# Design review: a helical minibinder against FliS

The site on FliS, a flagellar secretion chaperone from Cellvibrionales, posed a mixed chemical problem. Nonpolar side chains lay on its helices among glutamates and arginines, so a binder had to cover greasy surface while providing for charges of both signs. All structures and changes in binding described here came from computation, not measurement.

Target sequence: MKRRGAAGAYKKISEESLVETADSHELVSLLFRELFNSLSTAEDNFKTGDLVSMRNRITKASRILTGLQGGLDFEHGGEIAGNLAELYGYCIRRLLDSNSKGNVDGVIETKRLMLPIAEAWNTIKK

Starting binder, 71 residues: MTELEILDEEAEKLKKEIDEKADELMEEFKSDDVDEDRVNRALKRLLKPAKAYEKTEYKKKKVEEEEEKKQ

Modelled complex:
């Protein structure tokens, strides 16, 4: 089936990496959920002035984006896999900037940029 | 206007453009006739100002470093 846009860009994640029980669609769905949880928690931590917790959550979000980037199938995902990888790289760098400056700007931007991707993923039938 | 002020204005313009292109990408995924080519074009339209923003921020950092050396 050729209509696997964003899903076609994600390769099967090997059982040796980190996945023990979930298939690749479930794993990617979990990563998107954990990404938004981490970003939202970082925003809450900023609002309460808890910058140590905010930075820990930003670091977790960066690791999740790295995992999503590593799951892209460049050989079979076409041009969209490359464009997604560049977007994820940009988001990771925006998050690192927020960590360095102690602000939430990169967190907010990452949420806005990743939302359409996560929603597209959620509409793909298993 | 100082060089730093000019670069600040460029960065803010680019952040607004990034926001606009993110909205366009979302609309492409919400439309009834989503296809891969339109999504790729929307992604490229978003990535272009994003890359420009990073270059502008790098220039701002260099200007700030040069001003600190003069002190």
């Amino acid at each position: 089936m050729k209509r696997r846009g964003a899903a076609g860009a994600y390769k099967k994640i090997s059982e040796e990496s980190l996945v023990e029980t979930a298939d690749s669609h479930e794993l990617v769905s979990l990563l998107f959920r954990e990404l938004f949880n981490s970003l939202s928690t970082a925003e809450d931590n900023f609002k309460t002035g808890d910058l140590v917790s905010m930075r820990n959550r930003i670091t977790k979000a960066s690791r999740i984006l790295t995992g999503l980037q590593g799951g892209l199938d460049f050989e079979h995902g076409g041009e969209i896999a490359g464009n997604l990888a560049e977007l994820y790289g940009y988001c990771i760098r925006r998050l690192l900037d927020s960590n360095s400056k102690g602000n939430v700007d990169g967190v907010i931007e990452t949420k806005r940029l990743m939302l359409p991707i996560a929603e597209a993923w959620n509409t793909i039938k298993k | 206007m100082t060089e730093l002020e000019i670069l600040d204005e460029e960065a803010e313009k680019l952040k607004k453009e990034i926001d606009e292109k993110a909205d366009e990408l979302m609309e492409e995924f919400k439309s009834d006739d989503v296809d891969e080519d339109r999504v790729n074009r929307a992604l490229k339209r978003l990535l272009k100002p994003a890359k420009a923003y990073e270059k502008t921020e790098y220039k701002k950092k260099k200007v700030e470093e040069e001003e600190e050396k003069k002190q």

The first helix of the binder lay along target R112, L113 and P116, and the second ran from target E79 to R94. Every substitution was in the binder, and any residue numbered above 71 belongs to the target. Each candidate was built from and compared with the baseline, the best design up to that point.

## I18S+L25V+E54A

The I18S+L25V+E54A variant was predicted to be a much weaker binder than the starting design. I18 had rested against target L113 and L25 against P116, while E54 had touched Y90 and formed a salt bridge with R93. All three replacements were smaller, and alanine could not pair with arginine. No reliable complex emerged, so the damage could not be apportioned.

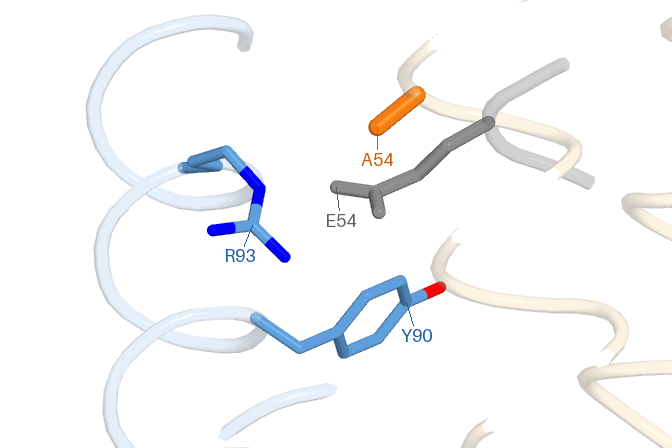
E54A beside target Y90 and R93, with the old side chain in gray, the new one in orange and target residues in blue. Each close-up shows one of several predicted models, with close polar atoms joined by dashes; the text goes by what most predictions agree on, which may be fewer bonds.

## F29L

For F29L, the predicted verdict was an improved binder. Leucine met the same target residues as phenylalanine: P116, I117 and A120. Elsewhere, E36 gained contact with target I80, and L25 lost contact with P116. A smaller aliphatic group may have fitted this nonpolar patch more comfortably than a flat ring. F29L entered the baseline.

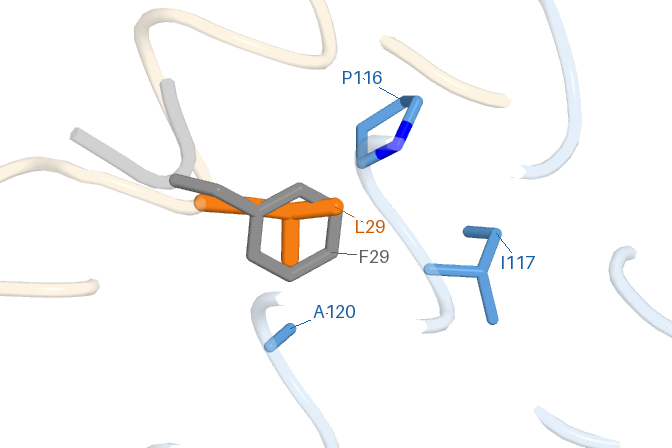
F29L with target P116, I117 and A120.

## K44Y+E54Y

As a result of K44Y+E54Y, much of the predicted affinity was lost. K44 had formed a salt bridge with target E79, and E54 with R93. Neutral tyrosines could sustain neither pairing, which offered a plausible cause, although the candidate had no dependable placement in which to check it.

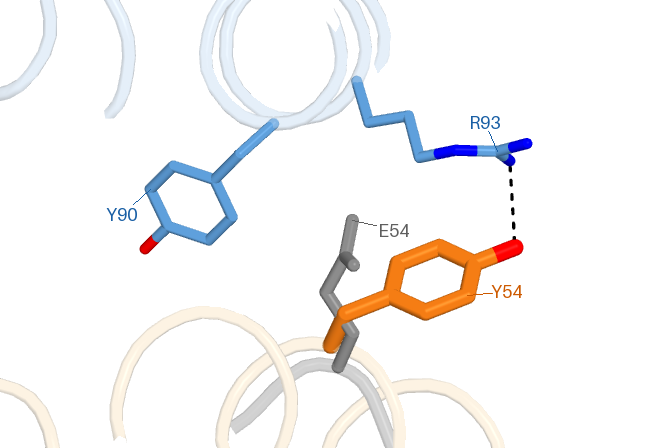
E54Y with target Y90 and R93.

## M26E+A50V+E54D

The M26E+A50V+E54D candidate bound the target better in the prediction. M26 had lain against target L115 and P116; glutamate kept P116 and added a salt bridge to R112. V50 retained alanine's contact with Y90 using a larger nonpolar group. D54 still paired with R93 but no longer reached Y90.

Elsewhere, V39 picked up target I80 and L43 picked up L87, while contacts from D19 to R112, N40 to E79 and L46 to L113 lapsed. The new charge pair and fuller packing were both credible contributors, but neither was isolated. All three substitutions were carried forward.

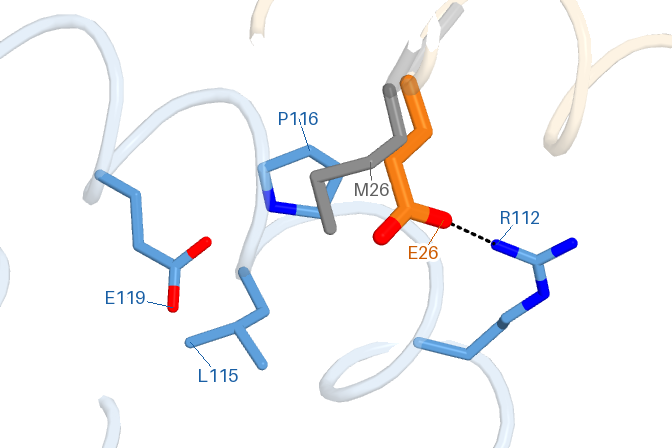
M26E with target R112, L115, P116 and E119.

## Y53V

The computed result for Y53V was severely impaired binding. Valine still touched target Y90, as tyrosine had, but L43 lost L87 and E26 came close to the like-charged E119. New contacts from L46 to L113 and D54 to Y90 did not compensate. A short, branched side chain probably covered Y90 less well, though the contacts alone did not explain so large a drop.

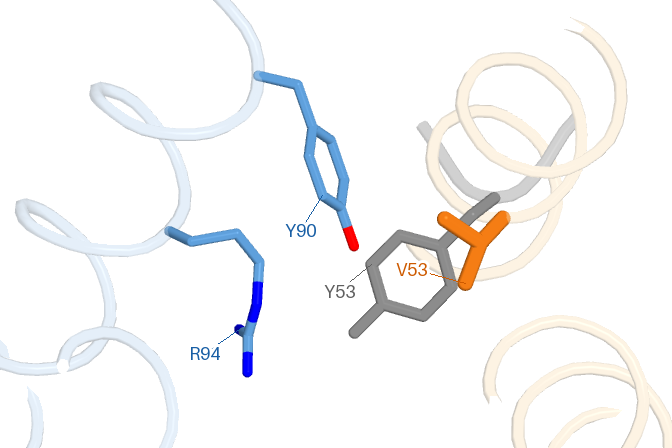
Y53V with target Y90 and R94.

## K15M+E26L+L43V

With K15M+E26L+L43V, predicted affinity fell sharply, and the binder could not be placed with confidence. K15M removed a positive charge near target R94, which might have been expected to help. However, E26L removed the acid paired with R112, and L43V shortened a side chain that had reached N83, L84 and L87. Either could have outweighed that relief.

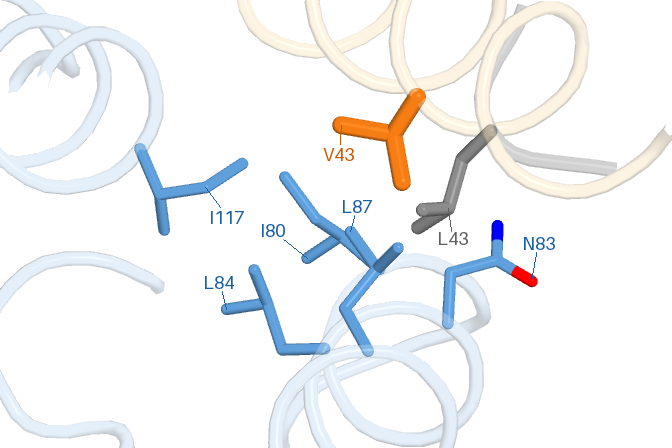
L43V with target I80, N83, L84, L87 and I117.

## D23W

The D23W variant was essentially no different from the baseline in predicted binding. Aspartate had formed a salt bridge with target R112, whereas tryptophan only grazed it. E26 also paired with that arginine in the baseline, which may have made D23 dispensable. The substitution was not kept.

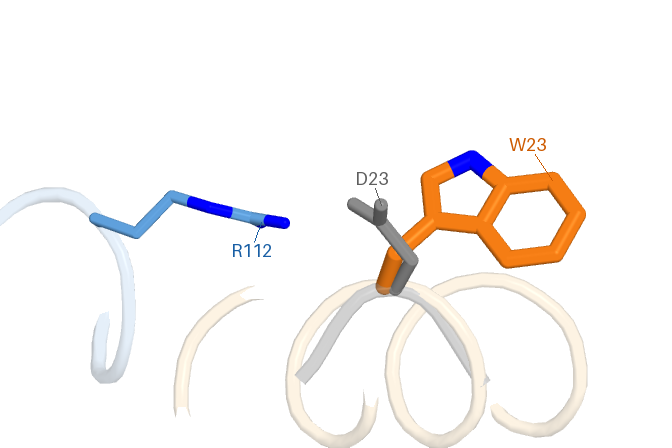
D23W with target R112.

## E26T+K30H+K44R

E26T+K30H+K44R was judged a greatly impaired binder in the prediction. T26 kept contact with target P116 but gave up the salt bridge to R112. H30 lay against E119 and hydrogen-bonded to it, where lysine had scarcely reached, and R44 preserved the pairing with E79. N40 traded its hydrogen bond to E79 for one to the I80 backbone, and L43 lost L87. The missing acid at 26 was a reasonable suspect, but was not tested alone.

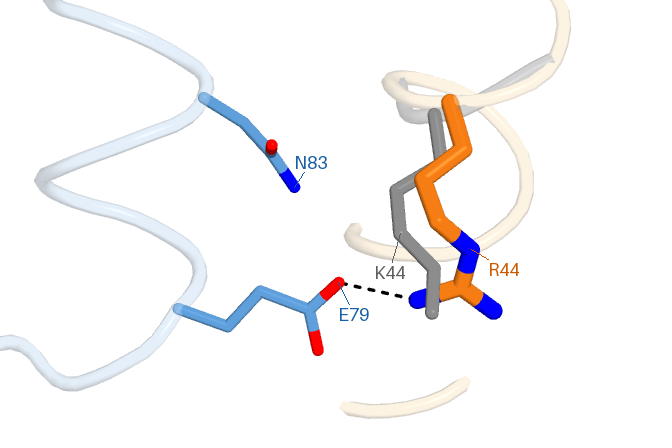
K44R with target E79 and N83.

## K30L+L46K+L47F

K30L+L46K+L47F brought a large loss of predicted affinity and left no trustworthy pose. K30 had made only marginal contact with target E119. L46 had touched L87, and L47 had fitted against N83, E86 and L87. Placing a charge and a bulky ring beside that target leucine seemed more likely to be disruptive than the change at 30.

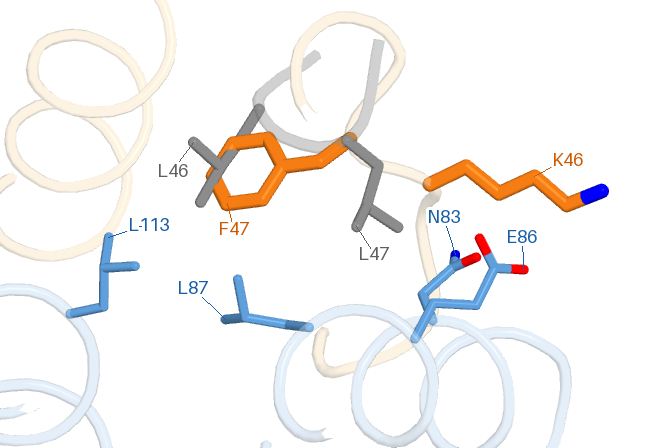
L47F and L46K, laid onto the earlier design's pose, with target N83, E86, L87 and L113.

## N40L

N40L was modelled as binding the target far worse. Asparagine had hydrogen-bonded to target E79 and N83 while resting against I80. Leucine, similar in size, touched E79 and I80 but had no polar group to make those bonds. V39 also lost I80, and L43 lost L87. This single substitution suggested that the amide helped seat the second helix.

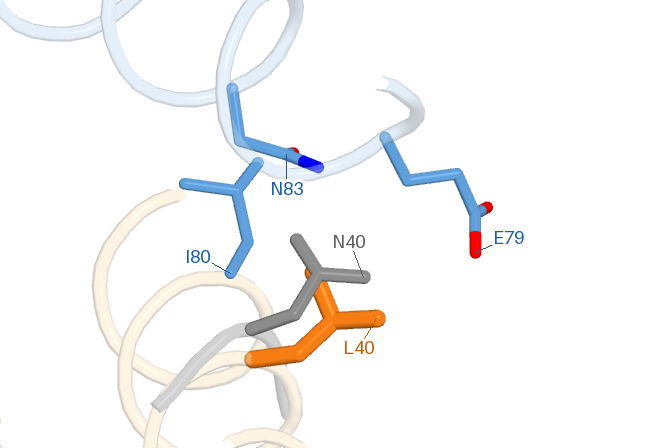
N40L with target E79, I80 and N83.

## K15N+E36V+V50F

The calculation for K15N+E36V+V50F returned strongly impaired binding, with no well-defined complex. K15 had been near target R94, E36 against I80 and V50 against Y90. Phenylalanine may have been too large for the space beside Y90, and valine at 36 was shorter than glutamate and less suited to a helix. These effects could not be separated from that of K15N.

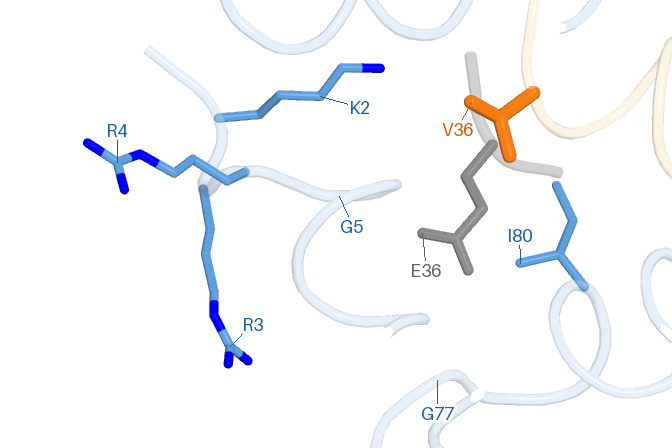
E36V with target K2, R3, R4, G5, G77 and I80.

## L29F+K51E

With L29F+K51E, the computed affinity dropped steeply. The restored phenylalanine touched the same P116, I117 and A120 patch as leucine. K51 had formed a salt bridge with target E86, and E51 now faced it with the same charge. E26 also approached E119, while N40 gained contact with E79 and L46 with L113. Repulsion probably compounded the reversal of an earlier favorable substitution.

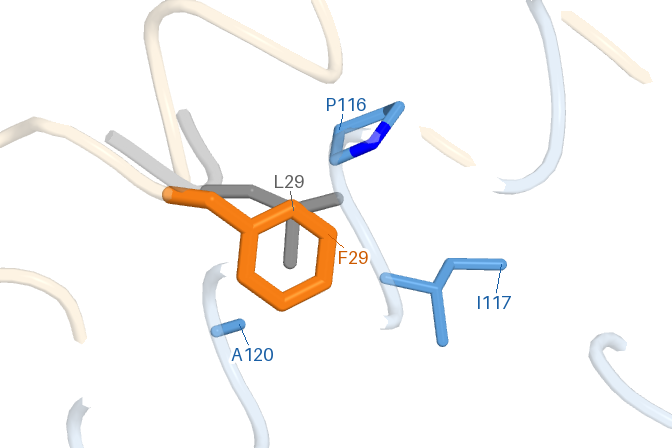
L29F with target P116, I117 and A120.

## L43A+K51I

The L43A+K51I variant was a far weaker binder than the baseline by prediction, and its position on the target was unresolved. Alanine offered only a methyl group where L43 had spanned target N83, L84 and L87, and isoleucine could not replace the charge pairing of K51 with E86. Either loss could have loosened the second helix.

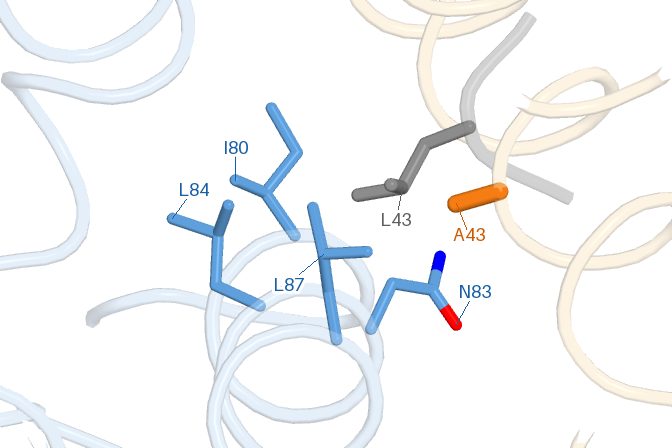
L43A with target I80, N83, L84 and L87.

## L29M+D54Y

The computed verdict on L29M+D54Y was a heavily impaired binder, without a credible docked structure. Methionine kept position 29 nonpolar but was more flexible than the leucine that had met target P116, I117 and A120. Tyrosine removed the acid paired with R93. That looked the more drastic change, although methionine was never assessed separately.

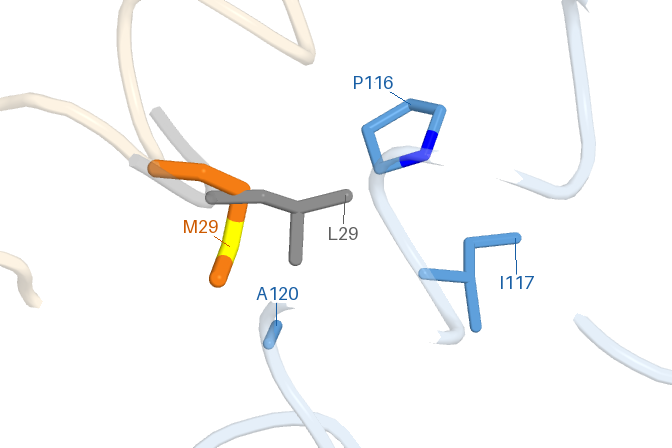
L29M, laid onto the earlier design's pose, with target P116, I117 and A120.

## D23W+E26T+K51N

As a result of D23W+E26T+K51N, predicted affinity was greatly reduced, and no convincing pose was found. D23W had been tolerated alone, but together with E26T it left target R112 without either acidic partner. K51N also removed the positive charge opposite E86. The result was consistent with a need for these pairings, without showing which mattered more.

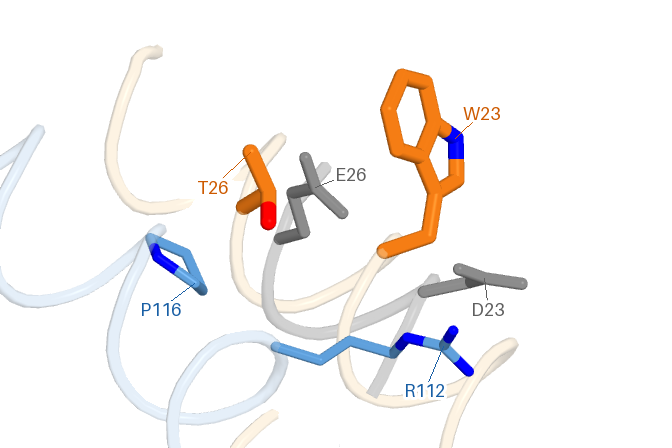
E26T and D23W with target R112 and P116.

## V34F+D54E

V34F+D54E was predicted to bind the target better. Position 34 lay in a binder loop and made no lasting contact with the target as either residue. Glutamate at 54, one methylene longer than aspartate, kept the salt bridge to R93 and regained contact with Y90. That reach was the visible explanation, but an indirect effect of F34 could not be excluded. Both substitutions joined the baseline, returning position 54 to its original residue.

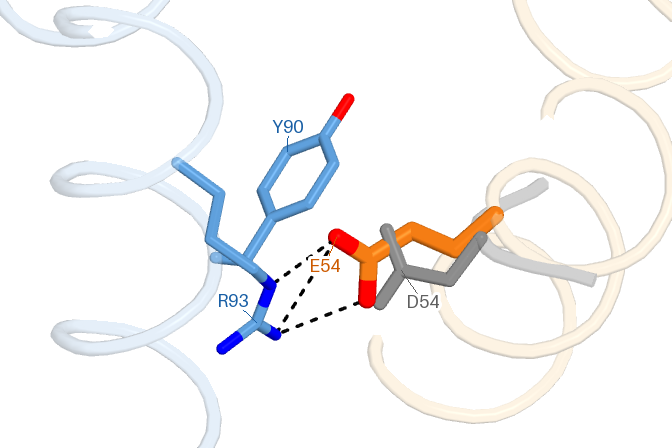
D54E with target Y90 and R93.

## D8E

The prediction for D8E was essentially unaltered binding. Neither acid at this position in the first helix engaged the target consistently, so a conservative change had little to act on. The baseline retained D8.

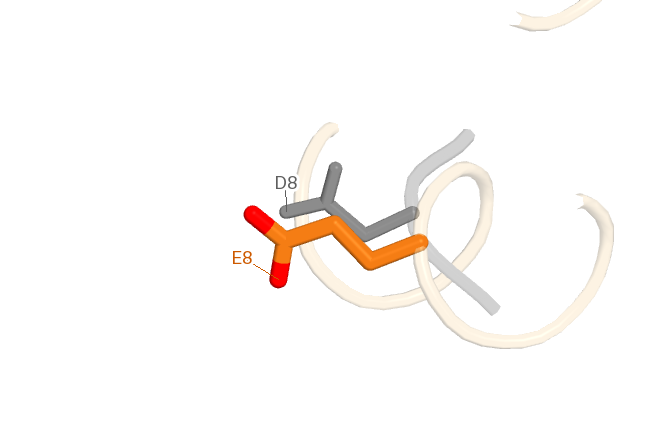
D8E, with no target residue close enough to be drawn.

## K44R+L47A

With K44R+L47A, modelled affinity fell a long way, and the complex became uncertain. K44 had touched and paired with target E79, and arginine had preserved that salt bridge in an earlier candidate, albeit one that also fared badly. Alanine could hardly replace the contacts of L47 with N83, E86 and L87, making lost packing the likelier cause.

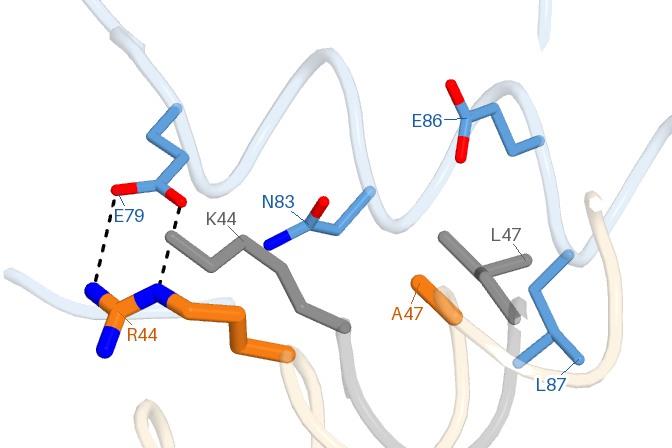
K44R and L47A with target E79, N83, E86 and L87.

## E54Y

The E54Y variant was predicted to bind much more weakly than the baseline. Tyrosine lay against target Y90 and R93 and hydrogen-bonded to the backbone of G89 and Y90. However, the salt bridge to R93 was gone, as was one between K15 and target E109. Tested alone here, tyrosine's new contacts apparently could not make up for the missing charge.

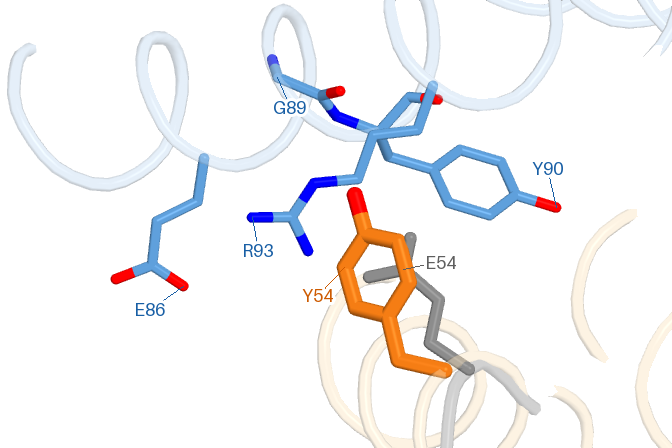
E54Y with target E86, G89, Y90 and R93.

## The resulting design

The best design was the baseline established by V34F+D54E. It differed from the start by M26E+F29L+V34F+A50V, was predicted to bind far better, and had a confidently modelled interface.

Final sequence: MTELEILDEEAEKLKKEIDEKADELEEELKSDDFDEDRVNRALKRLLKPVKAYEKTEYKKKKVEEEEEKKQ

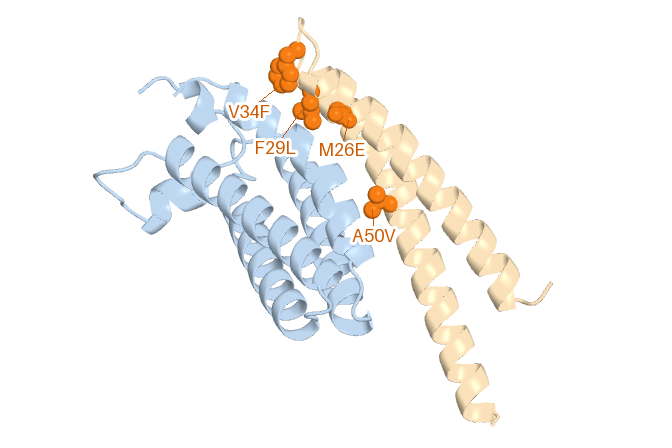
The whole final complex, with the target in pale blue, the binder in pale orange and side chains that differ from the start as orange spheres.

## What the target wanted

The predictions favored moderately sized nonpolar side chains over the target's hydrophobic surface. Leucine suited binder position 29 better than phenylalanine against P116, I117 and A120. L43, L46 and L47 gathered around target L87, and V50 and Y53 covered Y90. The large side chain at 53 was supported by a single substitution, whereas the evidence for 43, 46, 47 and 50 came only from combined changes.

Around that packing, the predictions favored complementary polar groups. The clearest cases were asparagine at 40, hydrogen-bonding to target E79 and N83, and an acid at 54 facing R93, with glutamate also reaching Y90. Combined changes pointed less firmly to an acid at 26 for R112 and to positive charges at 44 and 51 for E79 and E86. Positions 8 and 23 each tolerated the one substitution tried alone.

The predictions argued against shrinking the leucines of the second helix or Y53, putting a charge at 46 or an acid opposite E86, and exchanging N40 or E54 for side chains that offered contact but lacked the matching amide or charge.